# A nanobody against a helical face of a tail fiber assembly protein

A helical surface that mixes hydrocarbon side chains with carboxylates and amides poses a double problem. A binder has to cover the nonpolar patches while compensating any polar group that it strips of water. The tail fiber assembly protein from the Citrobacter freundii complex presented such a surface to a nanobody. All structures and outcomes described here were computed, and none was confirmed by experiment.

Target sequence: MPAWIDKPPITHAEEVIKANNEKHGRIVEAVNLMNNNQWVGKAILGRLDVNEMKMYNVWLDYLEKLEAVDPSTASNIIFPDKPC

Starting nanobody: EVQLVESGGGVVQPGGSLRLSCAASGFTLSDYILYWYRQAAGIERELIASISSDSSIYYVDSVKGRFTISRDNSENTMYLQMNSLRAEDTGLYYCAALRELGYGFTRMYWGQGTLVTVSS

In silico complex, binder last:
């Protein structure tokens, strides 16, 4: 950048883009993890053990919280904590 | 703690009746599709009845006209009224609750089962 142009503060539009990218990245990660564990098929067949059921429901809660995040309110967004 | 708990199973003579209950705790049934399954010895678990969140109902042919599924969202409970019971209805009866989420995932809960024995 030219030396005479200071970097302005992040605009609302830039915050929305960042929030949307963060939301999308977290959703993709959760979806891939749950698919790799095959929990959906096991849940439908009743084959989840107790620990798998707890983990599946924890990741589903995370996914639902992620889907509820509205990037257009960007400056006050708190993303849910990722499950371990 | 999230649970589905079946009750109402027992021993009954052919032609008799039983009413099964499926009570949910730790979550509300209202947005869920609810199912009754049964499992006879040596056989895969089979769907016998379902009731959707909008109260649309399905029965397999073998129970149609004899069994009635219902839900009471205020009691967070589903029921199966079983009339004209036959020996072939003997088995372990499970309830299940399903809600679809985005990205092809489902929230699915299973009960532990209640035993129904139809014998003379």
């Amino acid at each position: 950048m030219p030396a005479w142009i200071d970097k302005p503060p992040i605009t609302h539009a830039e915050e929305v883009i960042k929030a949307n990218n963060e939301k999308h990245g977290r959703i993709v990660e959760a979806v891939n993890l749950m698919n790799n564990n095959q929990w959906v098929g096991k849940a439908i067949l009743g084959r989840l053990d107790v620990n798998e059921m707890k983990m599946y429901n924890v990741w589903l809660d995370y996914l639902e919280k992620l889907e509820a995040v509205d990037p257009s309110t960007a400056s006050n967004i708190i993303f849910p904590d990722k499950p371990c | 703690e999230v649970q589905l708990v079946e009750s109402g199973g027992g021993v009954v003579q052919p032609g008799g009746s039983l009413r099964l209950s499926c009570a949910a705790s730790g979550f509300t049934l209202s947005d869920y599709i609810l199912y009754w399954y049964r499992q006879a010895a040596g056989i895969e678990r089979e769907l016998i009845a379902s009731i959707s969140s909008d109260s649309s109902i399905y029965y397999v042919d073998s129970v149609k006209g004899r069994f009635t599924i219902s839900r009471d969202n205020s009691e967070n409970t589903m029921y199966l009224q079983m009339n004209s019971l036959r020996a072939e209805d003997t088995g372990l009866y499970y309830c299940a609750a399903l809600r679809e989420l985005g990205y092809g995932f489902t929230r699915m809960y299973w009960g532990q089962g209640t035993l129904v024995t139809v014998s003379s």

Residues are numbered sequentially along each chain, without an antibody numbering scheme. In the starting model, the binder's third complementarity-determining loop, CDR3, supplied most of the interface. Each trial was made on the running best, initially this design, and compared with it.

## Trial 1: Y103V

The CDR3 substitution Y103V lowered predicted affinity and was dropped. The tyrosine had rested against target I27, V31, L63 and E67, whereas the valine variant could not be placed reliably. Valine is hydrophobic but short, and probably could not span the patch covered by the ring.

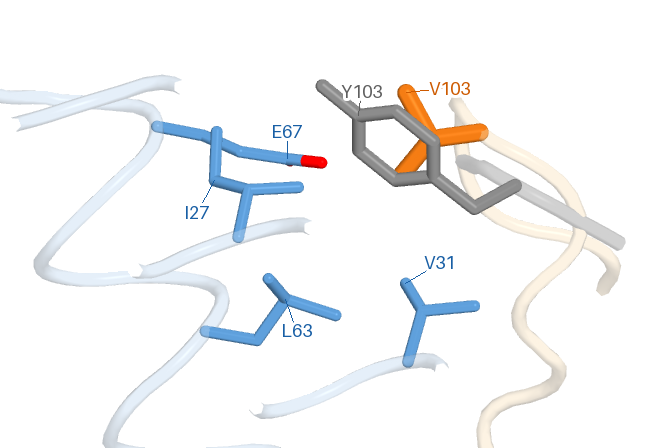
Y103V, with the old side chain in gray, the new one in orange, and target I27, V31, L63 and E67 in blue. The close-ups each come from a single predicted structure, whose polar contacts are dashed; the text follows the consensus of the predictions, so the two can differ.

## Trial 2: R107S

With R107S in CDR3, the modelled interface deteriorated. Arginine had formed salt bridges with target D61 and E64, hydrogen-bonded to N57 and lain against L60. The variant had no dependable pose, plausibly because serine offers neither the charge nor the reach for this acidic stretch.

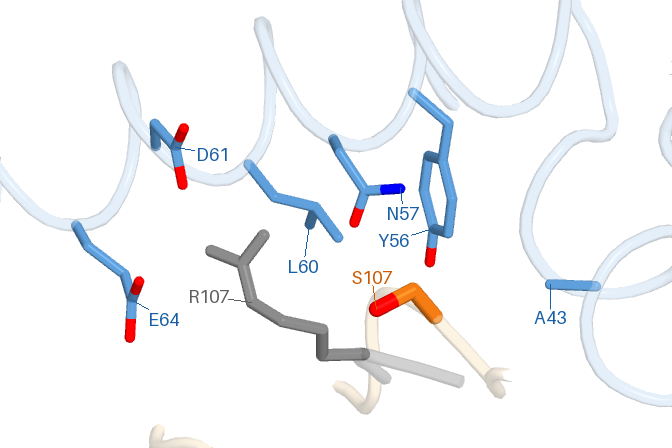
R107S laid onto the earlier pose, with target A43, Y56, N57, L60, D61 and E64.

## Trial 3: L101K

Predicted affinity was lower after L101K, leaving the start as the running best. This CDR3 leucine had touched target L60 and E64. Lysine might have paired with the glutamate, but no trustworthy arrangement emerged, suggesting that nonpolar cover was worth more here than added charge.

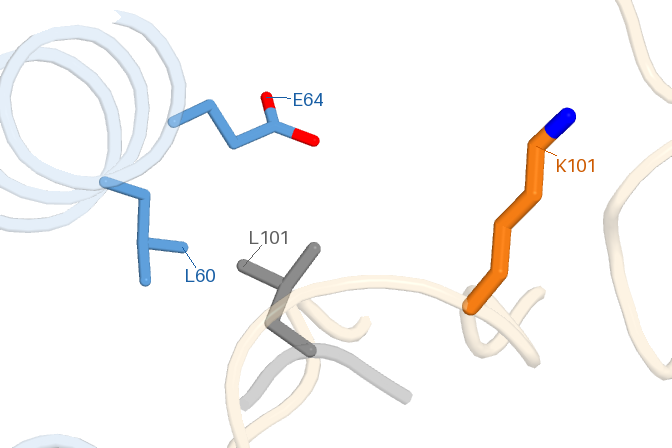
L101K laid onto the earlier pose, beside target L60 and E64.

## Trial 4: R99I and G102L

Together, R99I and G102L improved the modelled interface, and both CDR3 substitutions were carried forward. Position 99 gave up its salt bridge to target E64 and found no steady replacement. Glycine 102 had only grazed target L63, while the new leucine lay against E67.

Elsewhere, binder L98 gained contact with target I44, and target Y56 gained packing from binder F105 and a further hydrogen bond from binder T106. Binder M108 left target A43. The loop may have settled differently, but this trial could not apportion the credit.

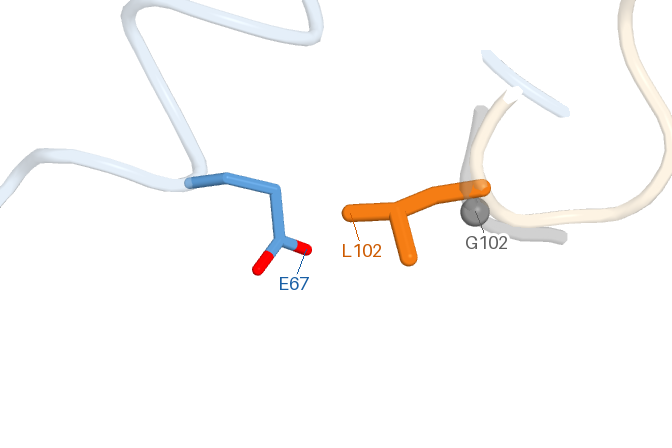
G102L beside target E67.

## Trial 5: L102G

The reversion L102G made predicted affinity much lower and was discarded. The leucine had contacted target E67, and without it the model found no convincing pose. Because binder I99 remained, the result showed that R99I alone did not deliver the preceding gain. Either lost packing or the flexibility of glycine could have been responsible.

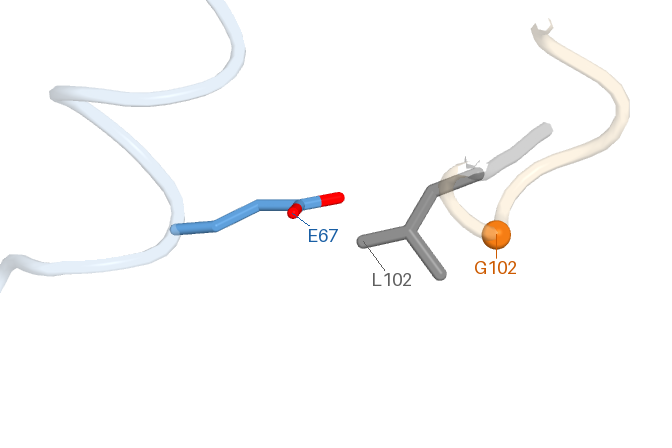
L102G beside target E67.

## Trial 6: L102P

With L102P, predicted affinity was higher, and proline entered the running best. Unlike leucine at target E67, it made no persistent contact, so packing did not explain the gain. Both leucine and proline restrict the backbone more than glycine, proline especially, which suggested that this position served mainly to shape the loop.

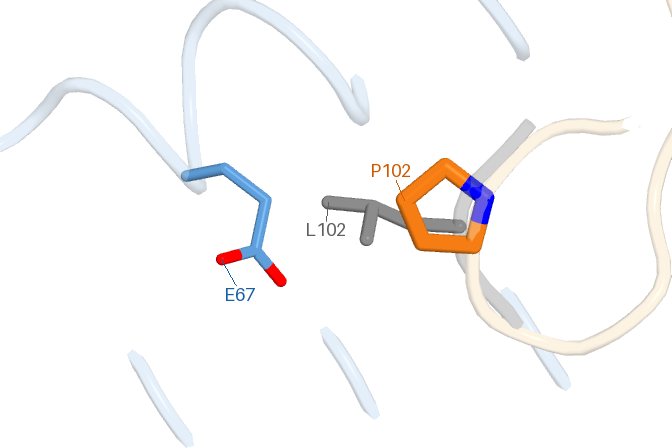
L102P beside target E67.

## Trial 7: F105M

The modelled interface improved with F105M, which was kept. The CDR3 phenylalanine had contacted target V31, M34, N35, V40, Y56, L60 and L63, of which methionine retained only M34, V40 and L60. A slender, flexible thioether may have fitted this hydrophobic patch with less strain than a rigid ring, although the contacts alone did not show why.

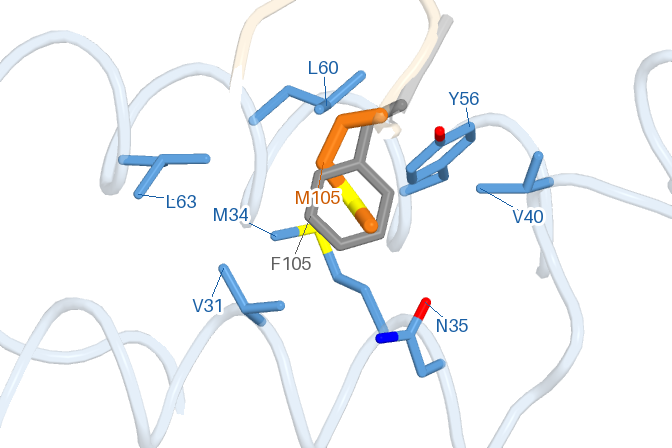
F105M among target V31, M34, N35, V40, Y56, L60 and L63.

## Trial 8: M105I

M105I caused the modelled interface to deteriorate sharply. Methionine had nestled against target M34, V40 and L60, but the isoleucine variant had no well-defined placement. Isoleucine branches next to the backbone, unlike methionine or phenylalanine, and may have crowded the loop while falling short of the patch.

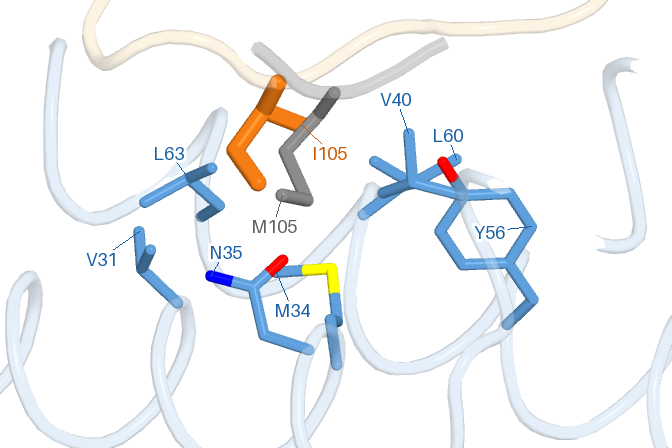
M105I among target V31, M34, N35, V40, Y56, L60 and L63.

## Trial 9: Y35L and R107K

Combining Y35L with R107K gave much lower predicted affinity, and neither was retained. In CDR1, Y35 had leaned on target I44 and hydrogen-bonded to its backbone, whereas leucine made no lasting contact. Lysine 107 merely brushed target N57 and L60, losing arginine's hydrogen bond to N57 and salt bridge to D61.

Binder Y37 picked up a hydrogen bond to the target I44 backbone, and binder M108 regained target A43. However, binder E44, Y103 and W110 lost their respective contacts with target V50, L63 and M53. The cost could not be assigned to either substitution alone.

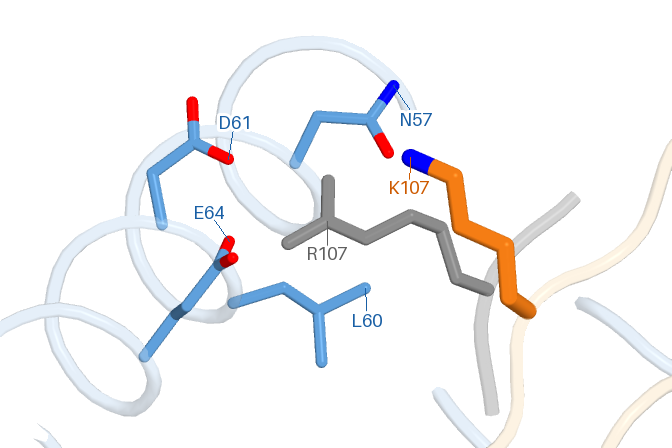
R107K with target N57, L60, D61 and E64.

## Trial 10: R107M

Predicted affinity fell steeply with R107M. Arginine had engaged target N57, L60 and D61, and its replacement left the binding geometry uncertain. Methionine can mimic the nonpolar stem of arginine but lacks its charged, hydrogen-bonding tip, so the stem alone appeared insufficient.

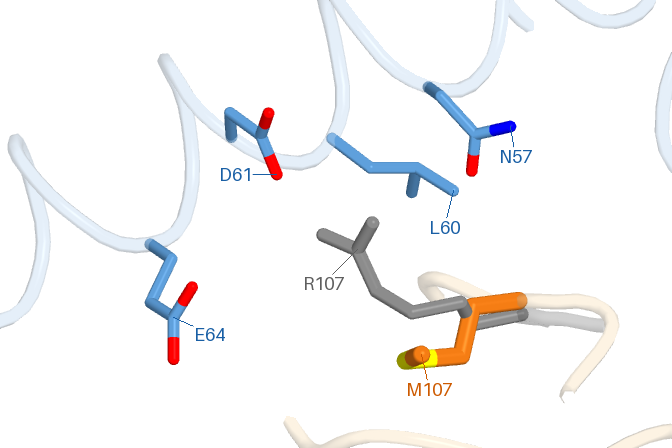
R107M laid onto the earlier pose, with target N57, L60, D61 and E64.

## Trial 11: R107N

After R107N, the modelled interface deteriorated greatly, and arginine stayed. No reliable pose was obtained. Asparagine can donate hydrogen bonds, but it is short and neutral, and presumably could not replace the salt bridge to target D61 or stretch across L60 to N57.

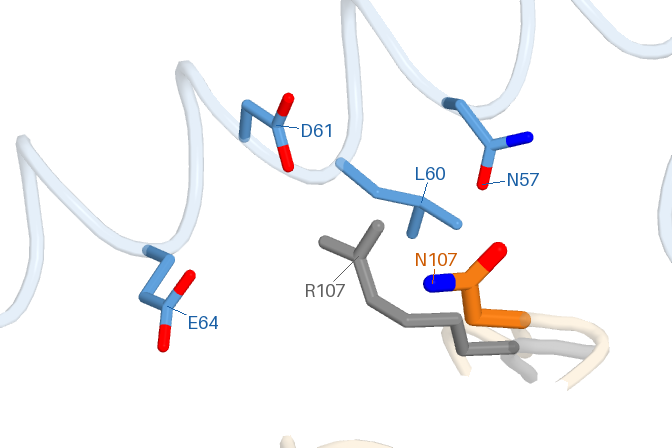
R107N laid onto the earlier pose, with target N57, L60, D61 and E64.

## Trial 12: I33Q

The CDR1 substitution I33Q left predicted affinity essentially unchanged and was not adopted. Both side chains only skimmed target I44, consistent with a peripheral position. Target A43 gained a hydrogen bond to its backbone from binder Y35 and packing from binder L98, without evident benefit.

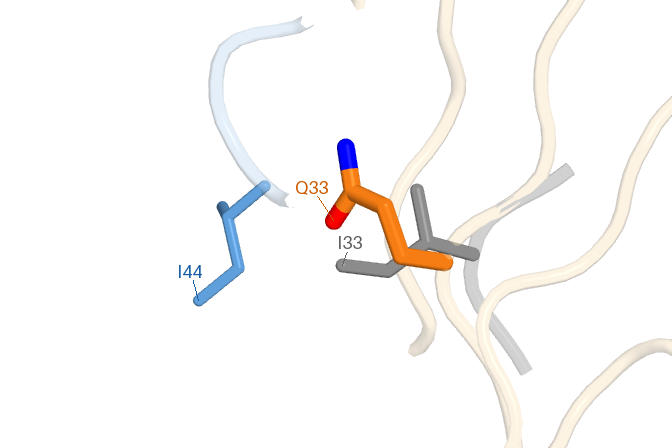
I33Q beside target I44.

## Trial 13: T106V

T106V in CDR3 lowered predicted affinity and was set aside. Valine preserved the backbone hydrogen bond to target Y56 but lost the one attributable to the threonine hydroxyl. It added packing against target V40 and I44, and binder M105 reached target V31, while binder Y35 lost its packing on target I44. Since valine and threonine are similar in shape, the hydroxyl probably mattered more than the extra nonpolar contact.

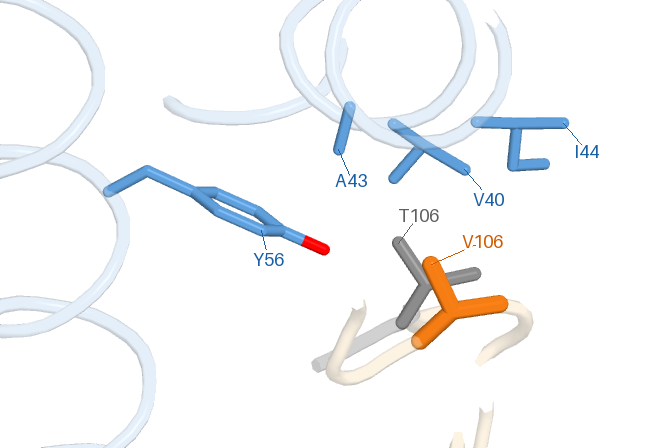
T106V with target V40, A43, I44 and Y56.

## Trial 14: Y103A and M105F

When Y103A accompanied M105F, the modelled interface deteriorated severely, and the complex could not be positioned with confidence. Y103 had covered target I27, V31, L63 and E67 and hydrogen-bonded to E67, while binder M105 had met target M34, V40 and L60. Shortening residue 103 and having phenylalanine at 105 had each been less favorable before, so both may have contributed.

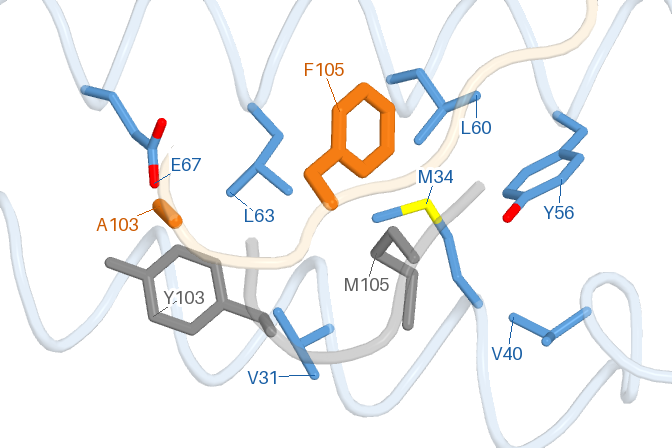
Y103A and M105F laid onto the earlier pose, with target V31, M34, V40, Y56, L60, L63 and E67.

## Trial 15: Y35W

Y35W left predicted affinity far lower. Tyrosine had combined packing on target I44 with a hydrogen bond to its backbone, and the tryptophan variant yielded no credible pose. The bulkier indole carries its donor in a different place and probably could not reproduce that geometry.

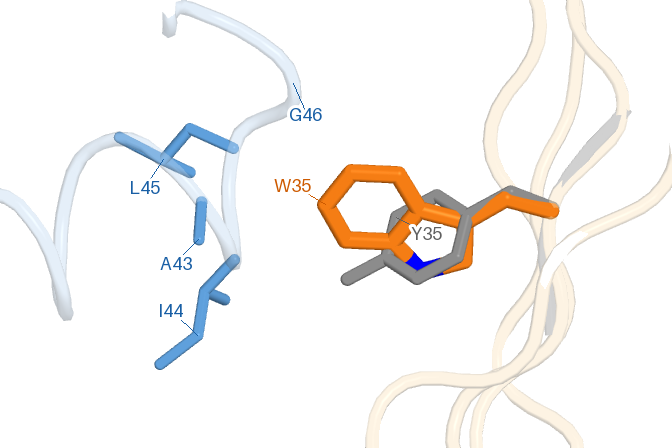
Y35W laid onto the earlier pose, with target A43, I44, L45 and G46.

## Trial 16: Y103F and R107I

The pair Y103F and R107I brought a large deterioration in the modelled interface, with the pose left unresolved. Phenylalanine lacked the hydroxyl that had bonded to target E67, and isoleucine lacked arginine's means of engaging target N57 and D61. Earlier trials suggested that losing arginine could suffice, so the value of the hydroxyl remained unknown.

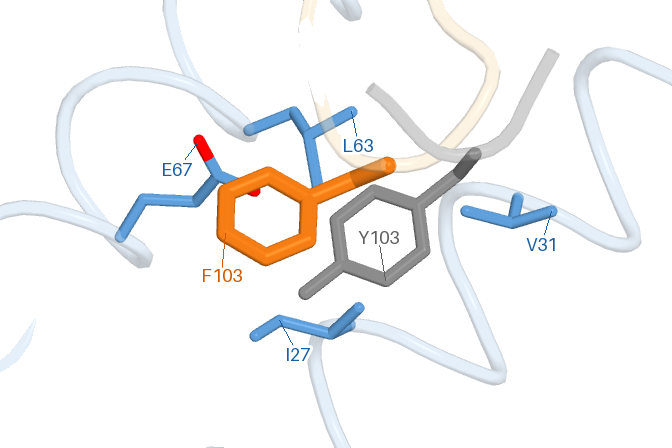
Y103F laid onto the earlier pose, with target I27, V31, L63 and E67.

## The design carrying R99I, G102P and F105M

The overall best was the design from trial 7. Its predicted affinity was much higher than that of the start, and its interface was modelled with moderate confidence.

Final nanobody: EVQLVESGGGVVQPGGSLRLSCAASGFTLSDYILYWYRQAAGIERELIASISSDSSIYYVDSVKGRFTISRDNSENTMYLQMNSLRAEDTGLYYCAALIELPYGMTRMYWGQGTLVTVSS

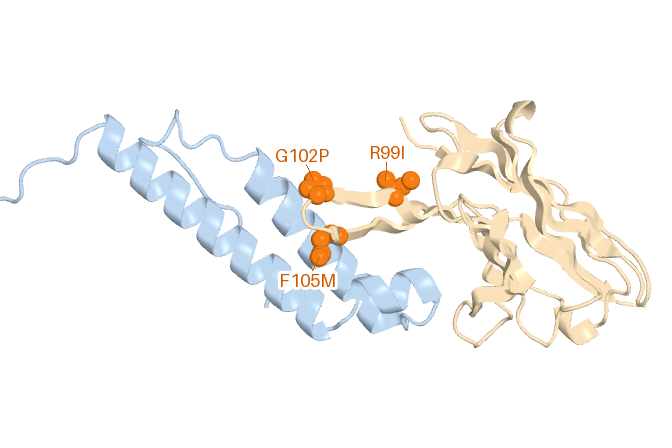
The whole final complex, with the target in pale blue, the binder in pale orange and the side chains that differ from the start as orange spheres.

## What the predictions favored

The predictions favored a CDR3 that matched each part of the helical face. Binder Y103 laid a large ring over target I27, V31, L63 and E67, and a flexible M105 fitted against target M34, V40 and L60. Binder T106 offered a hydroxyl to target Y56, while R107 brought reach and positive charge to target N57 and D61. Proline was preferred at binder position 102, apparently for loop shape. Around this core, binder Y35 and L98 held target I44, and framework residues E44 and W110 met target V50 and M53.

The models argued against glycine at binder position 102, small residues at 103, isoleucine at 105, valine at 106 and every tested replacement of Y35 or R107, as well as lysine at 101 in the starting design. They rewarded suitable shape and well-placed polar groups more consistently than additional contact.